# Antibody variants against arsenate reductase

The target is a bacterial arsenate reductase (glutaredoxin): MLKRIFNTSNELSKTIQLLGYNAEDLIRKNEAIFKEKYKGKSLRETEWVAAMIEHPKLMERPIVIGEKKAVVARPAEKLLELL

The starting antibody Fv, numbered sequentially along each chain, is: VH: DVQLQESGPSLVKPSQTLSLTCSVTGDSIDNYNWSWIRKFPGNRLEYMGYVNDEGDALYNPSLKSRISITRDTSKNQYYLDLNSVTTEDTATYYCANLSLSYWGQGTLVTVSA VL: DIVLTQSPATLSVTPGNSVSLSCRASQSVEDLLHWYQQKSHESPRLLIKFASTLESGIPSRFSGSGSGTDFTLSINSVETEDFGMYFCQQSLDMPYTFGGGTKLEIK

Structure prediction before any mutation:
């Protein structure tokens, strides 16, 4: 299943677990919003998740969700990891 | 800094559609997800739903057949439409970002014959 | 829906004394519980985010604690401008829900 948008912190947290990530690993640190509001801050896991829910541009997208794991689909050949 | 302002009619007749606009200044609406909240007489707050950066919305199930939240990036605005209103929809309506850290001033909408 | 139950409904206090307000969730919301103040004819104002993080610009006499289902907002040495309504709100799942509020009033 391809996801560009997560509707709740609960949904995104479950997907991060399937990715095998910490939430910060999904953050796009080159975005202006990261540099303005988040650079240099020490946030808890749930706070990073909430930041990505609030600021969609902050999150690496899209994410492909399989039965037992997920991958960030960049580049597209990353999809082979679901096999 | 981000500023929000609700606009629309203060009086709506039963069975009509309540339509509100939220004007956003100080940042692009593409940077956030955007919410509508209402406060009933008696201090009860209800989260109505939000629209995301791709224009898709998620609604409180209590309202899903009557509510529409949309946005217009070129105007930096987003909107609430609530259909088939009754006197029970009388409330102060607020726009806010998804984390509810920025709020508009609120606009009272009275539904009365 | 996740139900948030606030207590007490009304709390009377003499300025200078400290108070604690309770919010209990019907299921765990982790630390995704936030506190708002709303004075008459004003919009809600975020005080505490993520159970215990003070929002920028909020006086340090406000603090929050708890996780899971039991949360507390504390106001150390209440000032006259603190009187009004206080709401908790959860952001774990949709729809977001609010508590019924605690009215803080002068004794």
């Amino acid at each position: 299943m391809l996801k560009r948008i997560f509707n709740t912190s609960n949904e995104l947290s479950k997907t991060i677990q399937l990715l095998g990530y910490n939430a910060e690993d999904l953050i796009r640190k080159n975005e202006a919003i990261f540099k303005e509001k988040y650079k240099g801050k020490s946030l808890r896991e749930t706070e990073w998740v909430a930041a990505m829910i609030e600021h969609p541009k902050l999150m690496e997208r899209p994410i492909v969700i399989g039965e037992k794991k997920a991958v960030v689909a960049r580049p597209a050949e990353k999809l082979l990891e679901l096999l | 800094d981000v500023q929000l302002q609700e606009s629309g009619p203060s009086l709506v007749k039963p069975s009509q559609t309540l339509s509100l606009t939220c004007s956003v200044t100080g940042d692009s609406i593409d940077n956030y997800n955007w919410s509508w909240i209402r406060k009933f007489p008696g201090n009860r707050l209800e989260y109505m739903g939000y629209v995301n950066d791709e224009g898709d919305a998620l609604y409180n199930p209590s309202l899903k057949s009557r509510i529409s939240i949309t946005r217009d990036t070129s105007k930096n605005q987003y909107y609430l439409d609530l259909n088939s209103v009754t006197t029970e929809d009388t409330a102060t309506y607020y726009c806010a970002n998804l984390s509810l850290s920025y709020w508009g001033q609120g606009t009272l909408v009275t539904v009365s014959a | 829906d996740i139900v948030l139950t606030q207590s007490p409904a009304t709390l009377s206090v003499t300025p200078g004394n400290s108070v604690s307000l309770s919010c209990r969730a019907s299921q765990s919301v982790e630390d995704l519980l936030h506190w708002y103040q709303q004075k008459s004819h004003e919009s809600p104002r975020l005080l505490i985010k993520f159970a215990s993080t003070l929002e920028s610009g909020i006086p340090s006499r406000f603090s929050g604690s708890g996780s899971g289902t039991d949360f507390t907002l504390s106001i150390n040495s209440v000032e006259t401008e603190d009187f009004g309504m206080y709401f908790c709100q959860q952001s774990l799942d949709m729809p977001y829900t609010f508590g019924g509020g605690t009215k803080l009033e002068i004794k």

All structures and effects on binding described here are computational predictions, not measurements.

## Heavy CDR-H2 and the CDR1 loops

The first variant carries heavy E54D, shortening a glutamate that forms a salt bridge with target R4 and rests against I5. Following this replacement, predicted binding is essentially unaltered. The aspartate keeps the I5 contact but loses the salt bridge, which therefore seems to contribute little. The starting design remains the baseline.

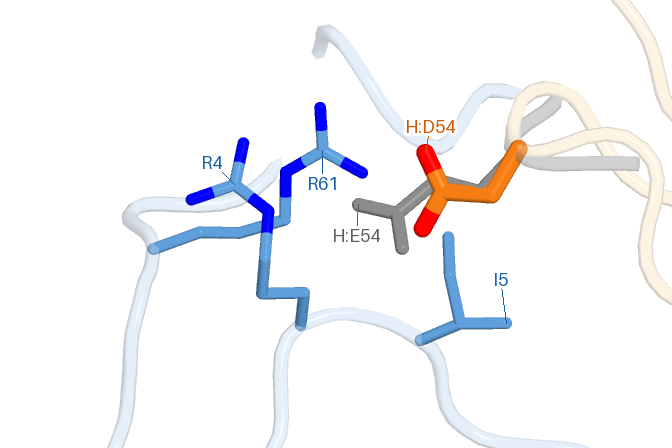
Heavy E54D near target R4, I5 and R61, with the old side chain gray, the new one orange and the target's residues blue. In every panel, a dashed line is a polar contact in that particular model; the description keeps to bonds found in a majority of the models.

Next comes heavy N31W/Y32R with light D31G/L92K. Heavy N31 hydrogen-bonds to target H55 and K57, and heavy Y32 lies against E54 and H55. Light D31 engages target R44 and T46, while light L92 holds N10. When all four replacements are applied, binding should weaken sharply. No reliable pose emerges, and the damage cannot be assigned to any one change.

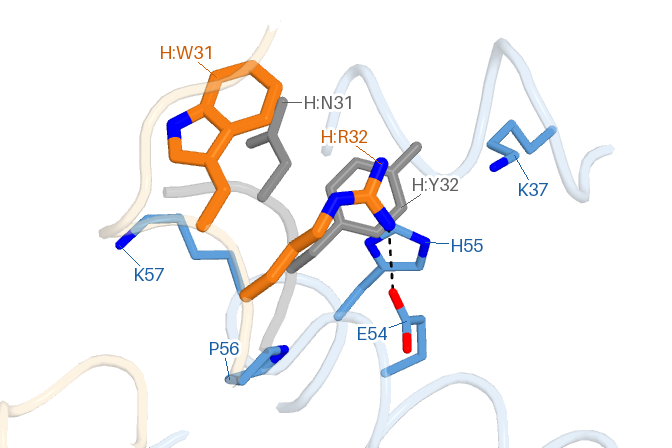
Heavy N31W/Y32R with target K37, E54, H55, P56 and K57.

Heavy Y50R replaces a tyrosine that hydrogen-bonds to both the backbone and side chain of target N7. Its predicted effect on binding is negligible, and the baseline stands. Arginine keeps the side-chain bond, suggesting that another long polar residue can serve here. Elsewhere, heavy D27 gains a salt bridge to target K37, while heavy D53 and N97 lose their bonds to target R61 and E54, respectively.

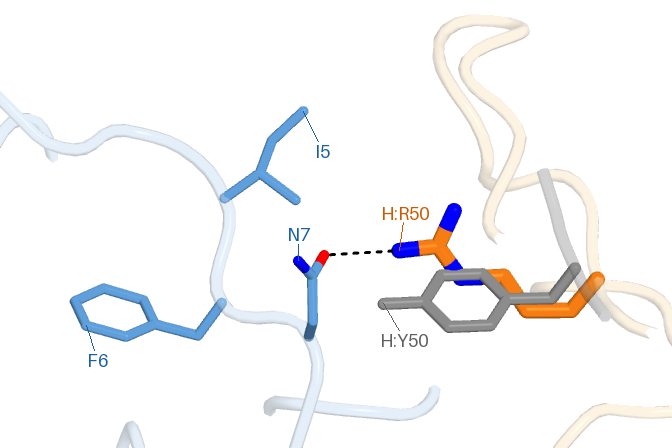
Heavy Y50R beside target I5, F6 and N7.

Light E30L changes a CDR-L1 glutamate that only grazes target T46. Binding rises in the model, and this variant becomes the baseline. Leucine also just brushes T46, so the contacts do not explain the gain. Removing a negative charge in the neighborhood of target E47 is one possible reason.

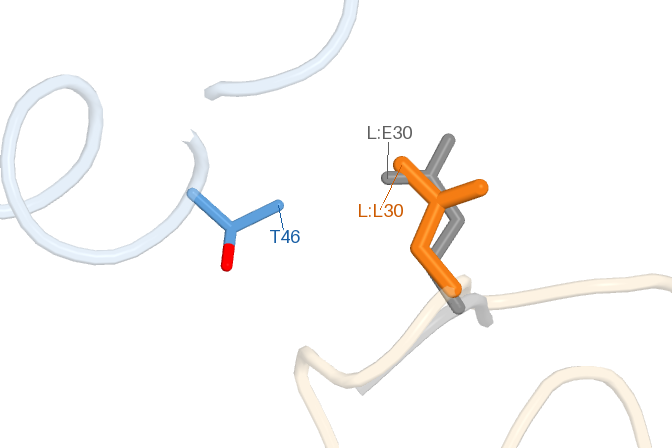
Light E30L beside target T46.

## Polar contacts across both chains

Heavy D30E/N31P/E54S is combined with light D93E. In the baseline, heavy D30 skims target K57, heavy N31 makes a backbone hydrogen bond to H55, and heavy E54 contacts R4 and I5. Light D93, in CDR-L3, hydrogen-bonds to target T8 and N10. The combination is predicted to weaken binding and is dropped. All four new residues make marginal contact at most, and heavy Y32 and N33 loosen their hold on target K37 and E54. The accumulated loss of polar contacts is a likely cause.

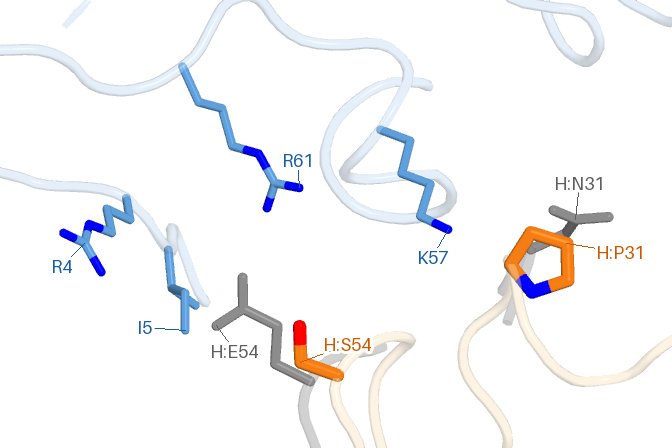
Heavy N31P/E54S with target R4, I5, K57 and R61.

Heavy D53Y/E54D/L98I/L100P spans CDR-H2 and CDR-H3. Heavy D53 touches target P56, heavy E54 reaches R4 and I5, and heavy L100 has no stable contact. Heavy L98 sits against target I53 and E54, bonding to the latter through its backbone. Following these replacements, predicted binding is reduced. The tyrosine adds contact with target I5, but heavy D54 disengages and heavy I98 lacks the backbone bond. Proline may also distort CDR-H3, though its effect is not isolated.

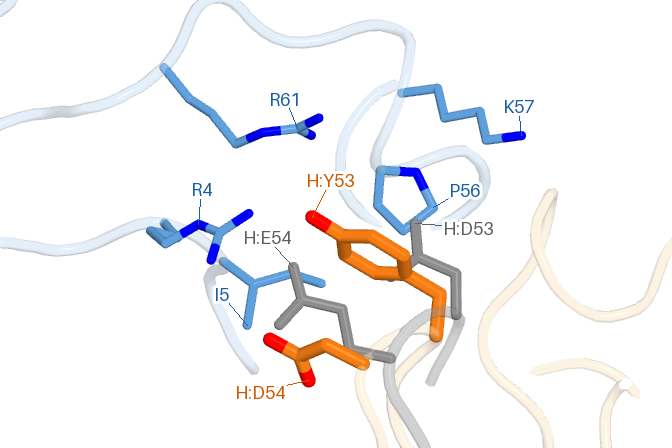
Heavy D53Y/E54D with target R4, I5, P56, K57 and R61.

Another variant joins heavy N31Q/N33Q to light S52N/D93G. Heavy N31 bonds to target H55, and heavy N33 bonds to the backbone at I53 and E54 while touching P56. Light S52 grazes target R44, and light D93 holds T8 and N10. With these replacements, binding should weaken. Light N52 gains a hydrogen bond to R44, but the bonds from these positions to target H55, E54, T8 and N10 disappear, which probably outweighs it.

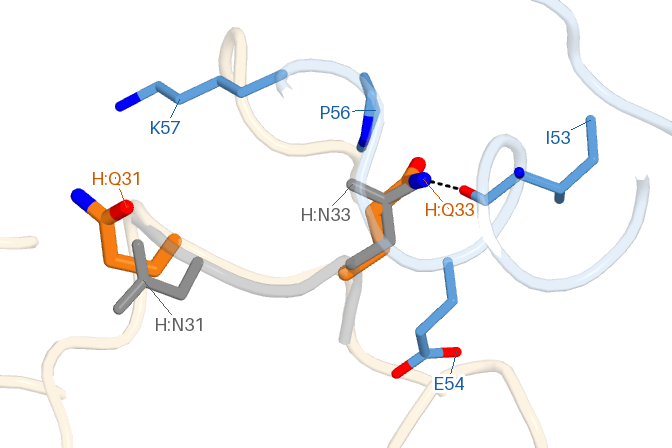
Heavy N31Q/N33Q with target I53, E54, P56 and K57.

Light D93E is then tested alone, lengthening the side chain that bonds to target T8 and N10. Its predicted effect on binding is unfavorable. Glutamate has the same charge but makes only glancing contact with either residue. The site appears to need a carboxylate at aspartate's shorter reach, and this replacement may account for part of the earlier loss with heavy D30E/N31P/E54S.

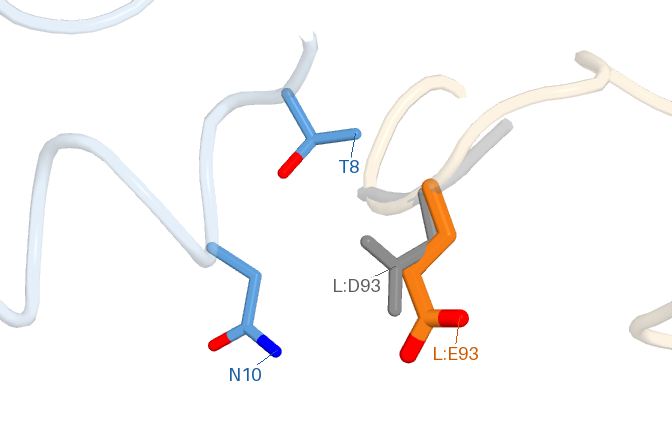
Light D93E beside target T8 and N10.

## Around target R44 and N7

Light S52R enlarges the CDR-L2 serine at the fringe of target R44. Binding holds steady in the model, leaving the baseline unchanged. The new arginine lies against R44, where added contact may offset repulsion between the two positive charges.

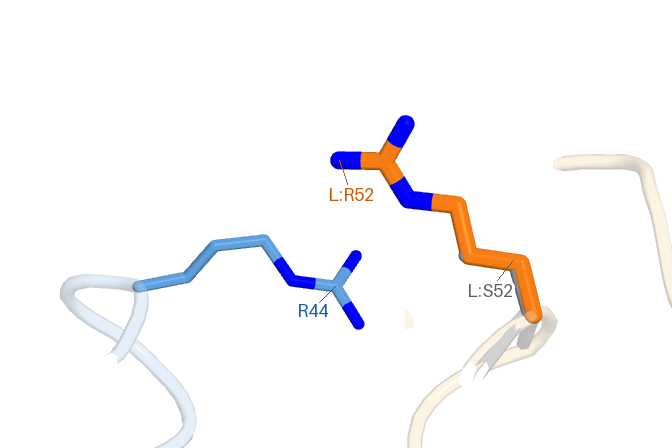
Light S52R beside target R44.

Heavy N33F/L98F with light D31G/F50L alters both sides of the interface. The two heavy residues engage target I53 and E54. Light D31 forms a salt bridge with target R44 and a hydrogen bond with T46, while light F50 covers E47 and A50 and bonds to R44 through its backbone. Together, the replacements are predicted to weaken binding severely. The model finds no dependable pose. Both variants containing light D31G fare this way, although neither isolates it.

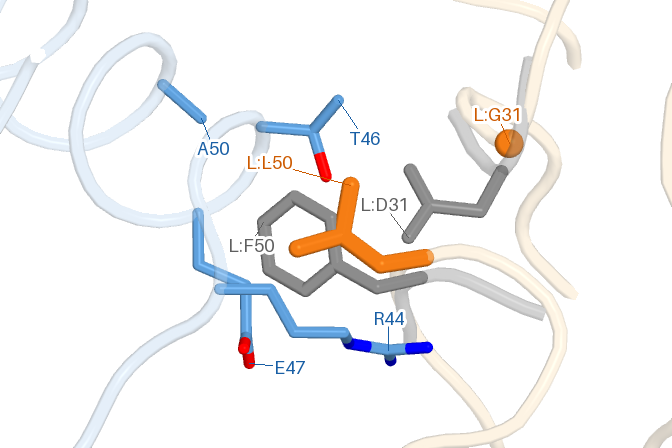
Light D31G/F50L, overlaid on the baseline's pose, with target R44, T46, E47 and A50.

Heavy Y50I revisits the tyrosine with two hydrogen bonds to target N7. Following this replacement, predicted binding is reduced. Isoleucine touches N7 but cannot hydrogen-bond through its side chain. Since arginine kept one bond and was tolerated, a polar contact seems useful in these surroundings.

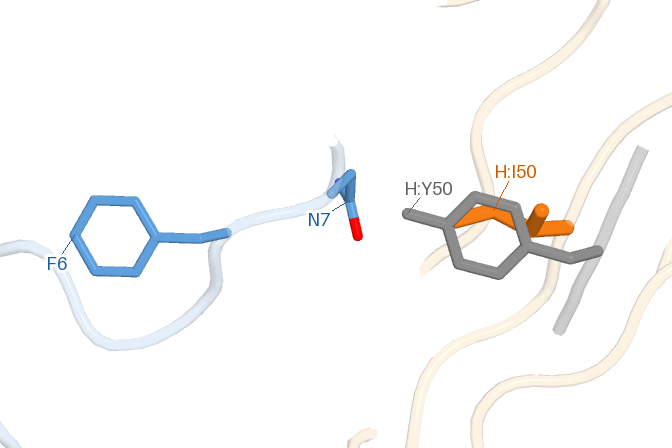
Heavy Y50I beside target F6 and N7.

## The heavy-chain rim and light CDR-L2

Heavy D30S removes a charge from a CDR-H1 residue that skims target K57. When it is applied, binding should stay about the same, so it is not carried forward. Serine makes similarly faint contact, and heavy N33 loses its backbone bond to target E54 without apparent cost.

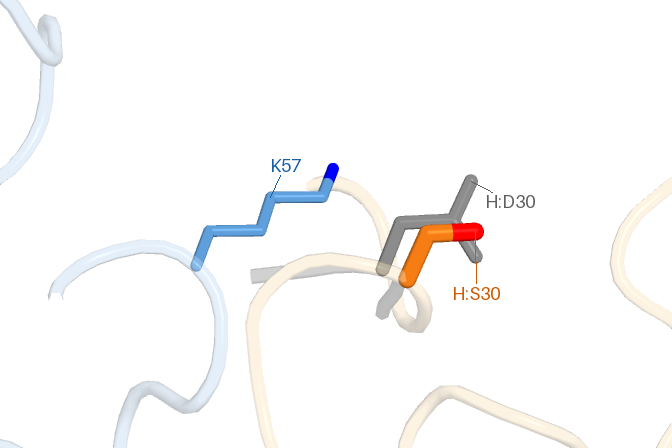
Heavy D30S near target K57.

Heavy Y50L/D53Y/E54L is paired with light S52R. The original heavy residues contact target N7, P56, and R4 and I5, respectively, and light S52 grazes R44. The predicted effect on binding is favorable, and all four replacements enter the baseline.

Heavy Y53 now spreads over target I5, P56 and E60 and hydrogen-bonds to E60. Heavy L54 keeps the I5 contact without the R4 salt bridge, light R52 lies against target R44, and light L30 settles onto T46. Heavy L50 and L58 both lose touch with target N7, so bonding there is dispensable in this combination. A broader, less charged CDR-H2 surface plausibly compensates. No single replacement can take the credit, however, and heavy D53Y also appeared in a variant that fared worse.

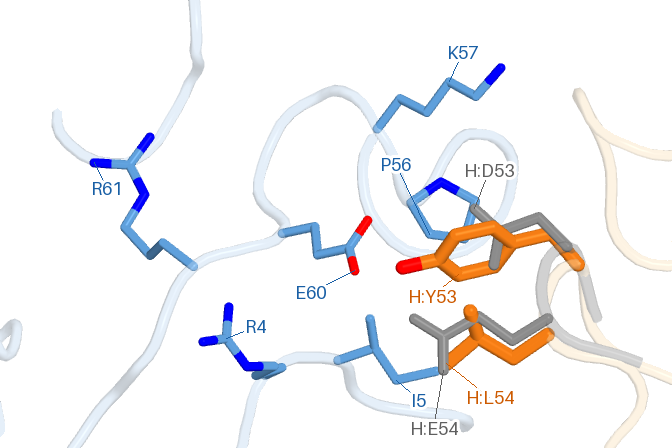
Heavy D53Y/E54L with target R4, I5, P56, K57, E60 and R61.

## CDR-H3 and the surrounding loops

Heavy S101I changes a CDR-H3 residue with no lasting target contact. Modelled binding holds steady, and the serine stays. Isoleucine does not reach the target either, so its extra hydrophobic surface presumably has nothing there to bury against.

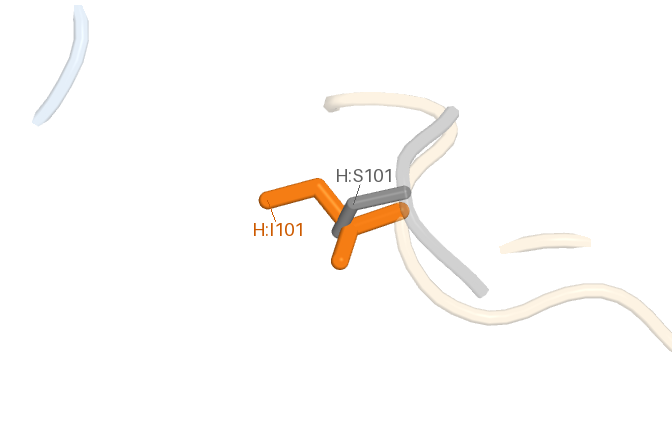
Heavy S101I, with no target residue close enough to draw.

Light F50R replaces the ring covering target E47 and A50, at the position whose backbone bonds to R44. It is predicted to weaken binding drastically. No credible pose remains in which to inspect contacts. Arginine might seem a natural partner for E47, but it removes a flat nonpolar surface and adds positive charge near target R44 and light R52, either of which could be costly.

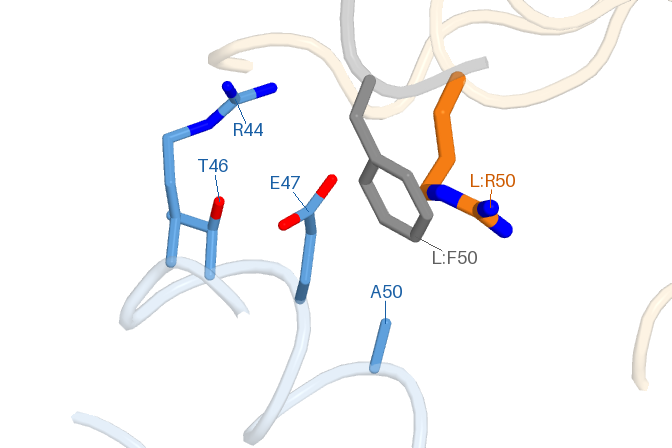
Light F50R with target R44, T46, E47 and A50.

Heavy L98Y enlarges the leucine resting on target I53 and E54. Following this replacement, predicted binding is reduced. Tyrosine keeps both contacts and even adds a hydrogen bond to the backbone of target N7, while heavy N33 loses contact with P56. The larger ring may crowd its neighbors, showing that an extra hydrogen bond need not mean a better fit.

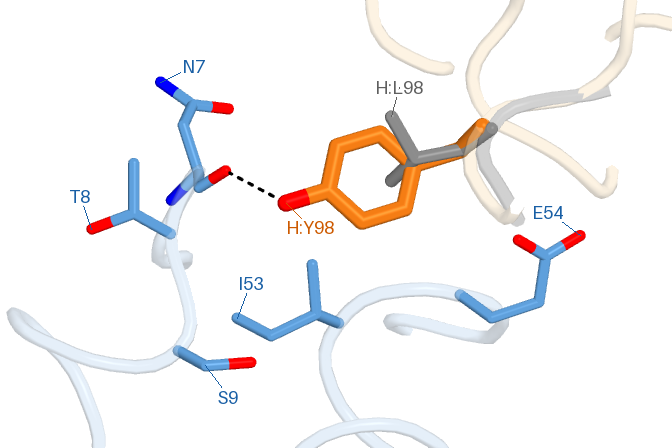
Heavy L98Y with target N7, T8, S9, I53 and E54.

Heavy D30S returns on the current baseline, where the aspartate still only skims target K57. When it is applied here, binding should strengthen, and the replacement is kept. Serine has no stable target contact. Heavy L58 regains target N7 and heavy N33 again loses P56, which does not clearly explain the gain. The same replacement was neutral earlier, so its value seems to depend on the surrounding sequence.

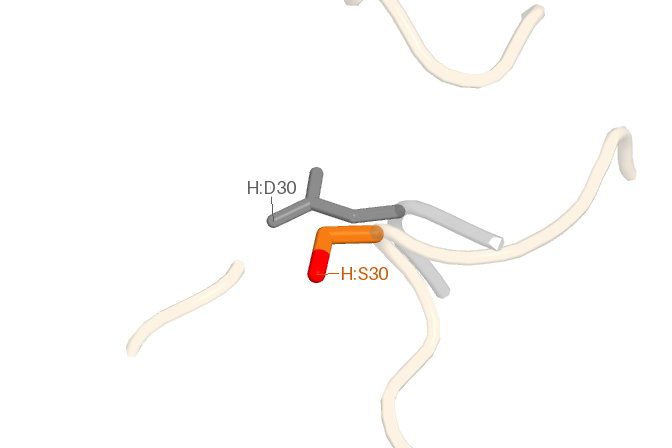
Heavy D30S, with no target residue near enough to show.

## The resulting interface

The best design carries heavy D30S/Y50L/D53Y/E54L and light E30L/S52R: VH: DVQLQESGPSLVKPSQTLSLTCSVTGDSISNYNWSWIRKFPGNRLEYMGLVNYLGDALYNPSLKSRISITRDTSKNQYYLDLNSVTTEDTATYYCANLSLSYWGQGTLVTVSA VL: DIVLTQSPATLSVTPGNSVSLSCRASQSVLDLLHWYQQKSHESPRLLIKFARTLESGIPSRFSGSGSGTDFTLSINSVETEDFGMYFCQQSLDMPYTFGGGTKLEIK

Its predicted binding is far better than that of the starting antibody, although the modelled interface is only moderately confident.

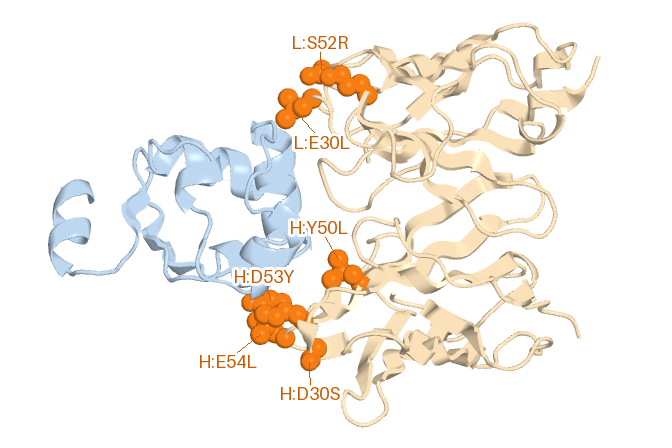
The whole final complex, with the target pale blue, the antibody pale orange and the side chains that differ from the start as orange spheres.

On the light chain, the predictions favor the aromatic F50 over target E47 and A50, and the short acidic D93 at target T8 and N10, flanked by light L92 and M94. Light D31 supplies a salt bridge to target R44 and a hydrogen bond to T46, though it was never replaced alone. Light position 30 does better with leucine than glutamate.

On the heavy chain, they favor the compact hydrophobic L98 against target I53 and E54. Around it, heavy N31, N33, N97 and S99 hydrogen-bond to the target's I53 to K57 stretch, and heavy Y32 rests on H55. Heavy Y53 and L54 suit the patch around target I5 as part of a combined change, and heavy S30 helps in that setting.

The predictions argue against arginine at light 50, a longer acid at light 93, tyrosine at heavy 98, and isoleucine at heavy 50 with the original CDR-H2. They also discourage replacing several hydrogen-bonding residues of the two CDR1 loops at once. Every retained gain removes at least one acidic side chain from the rim while leaving light D31, F50 and D93 and heavy L98 in place.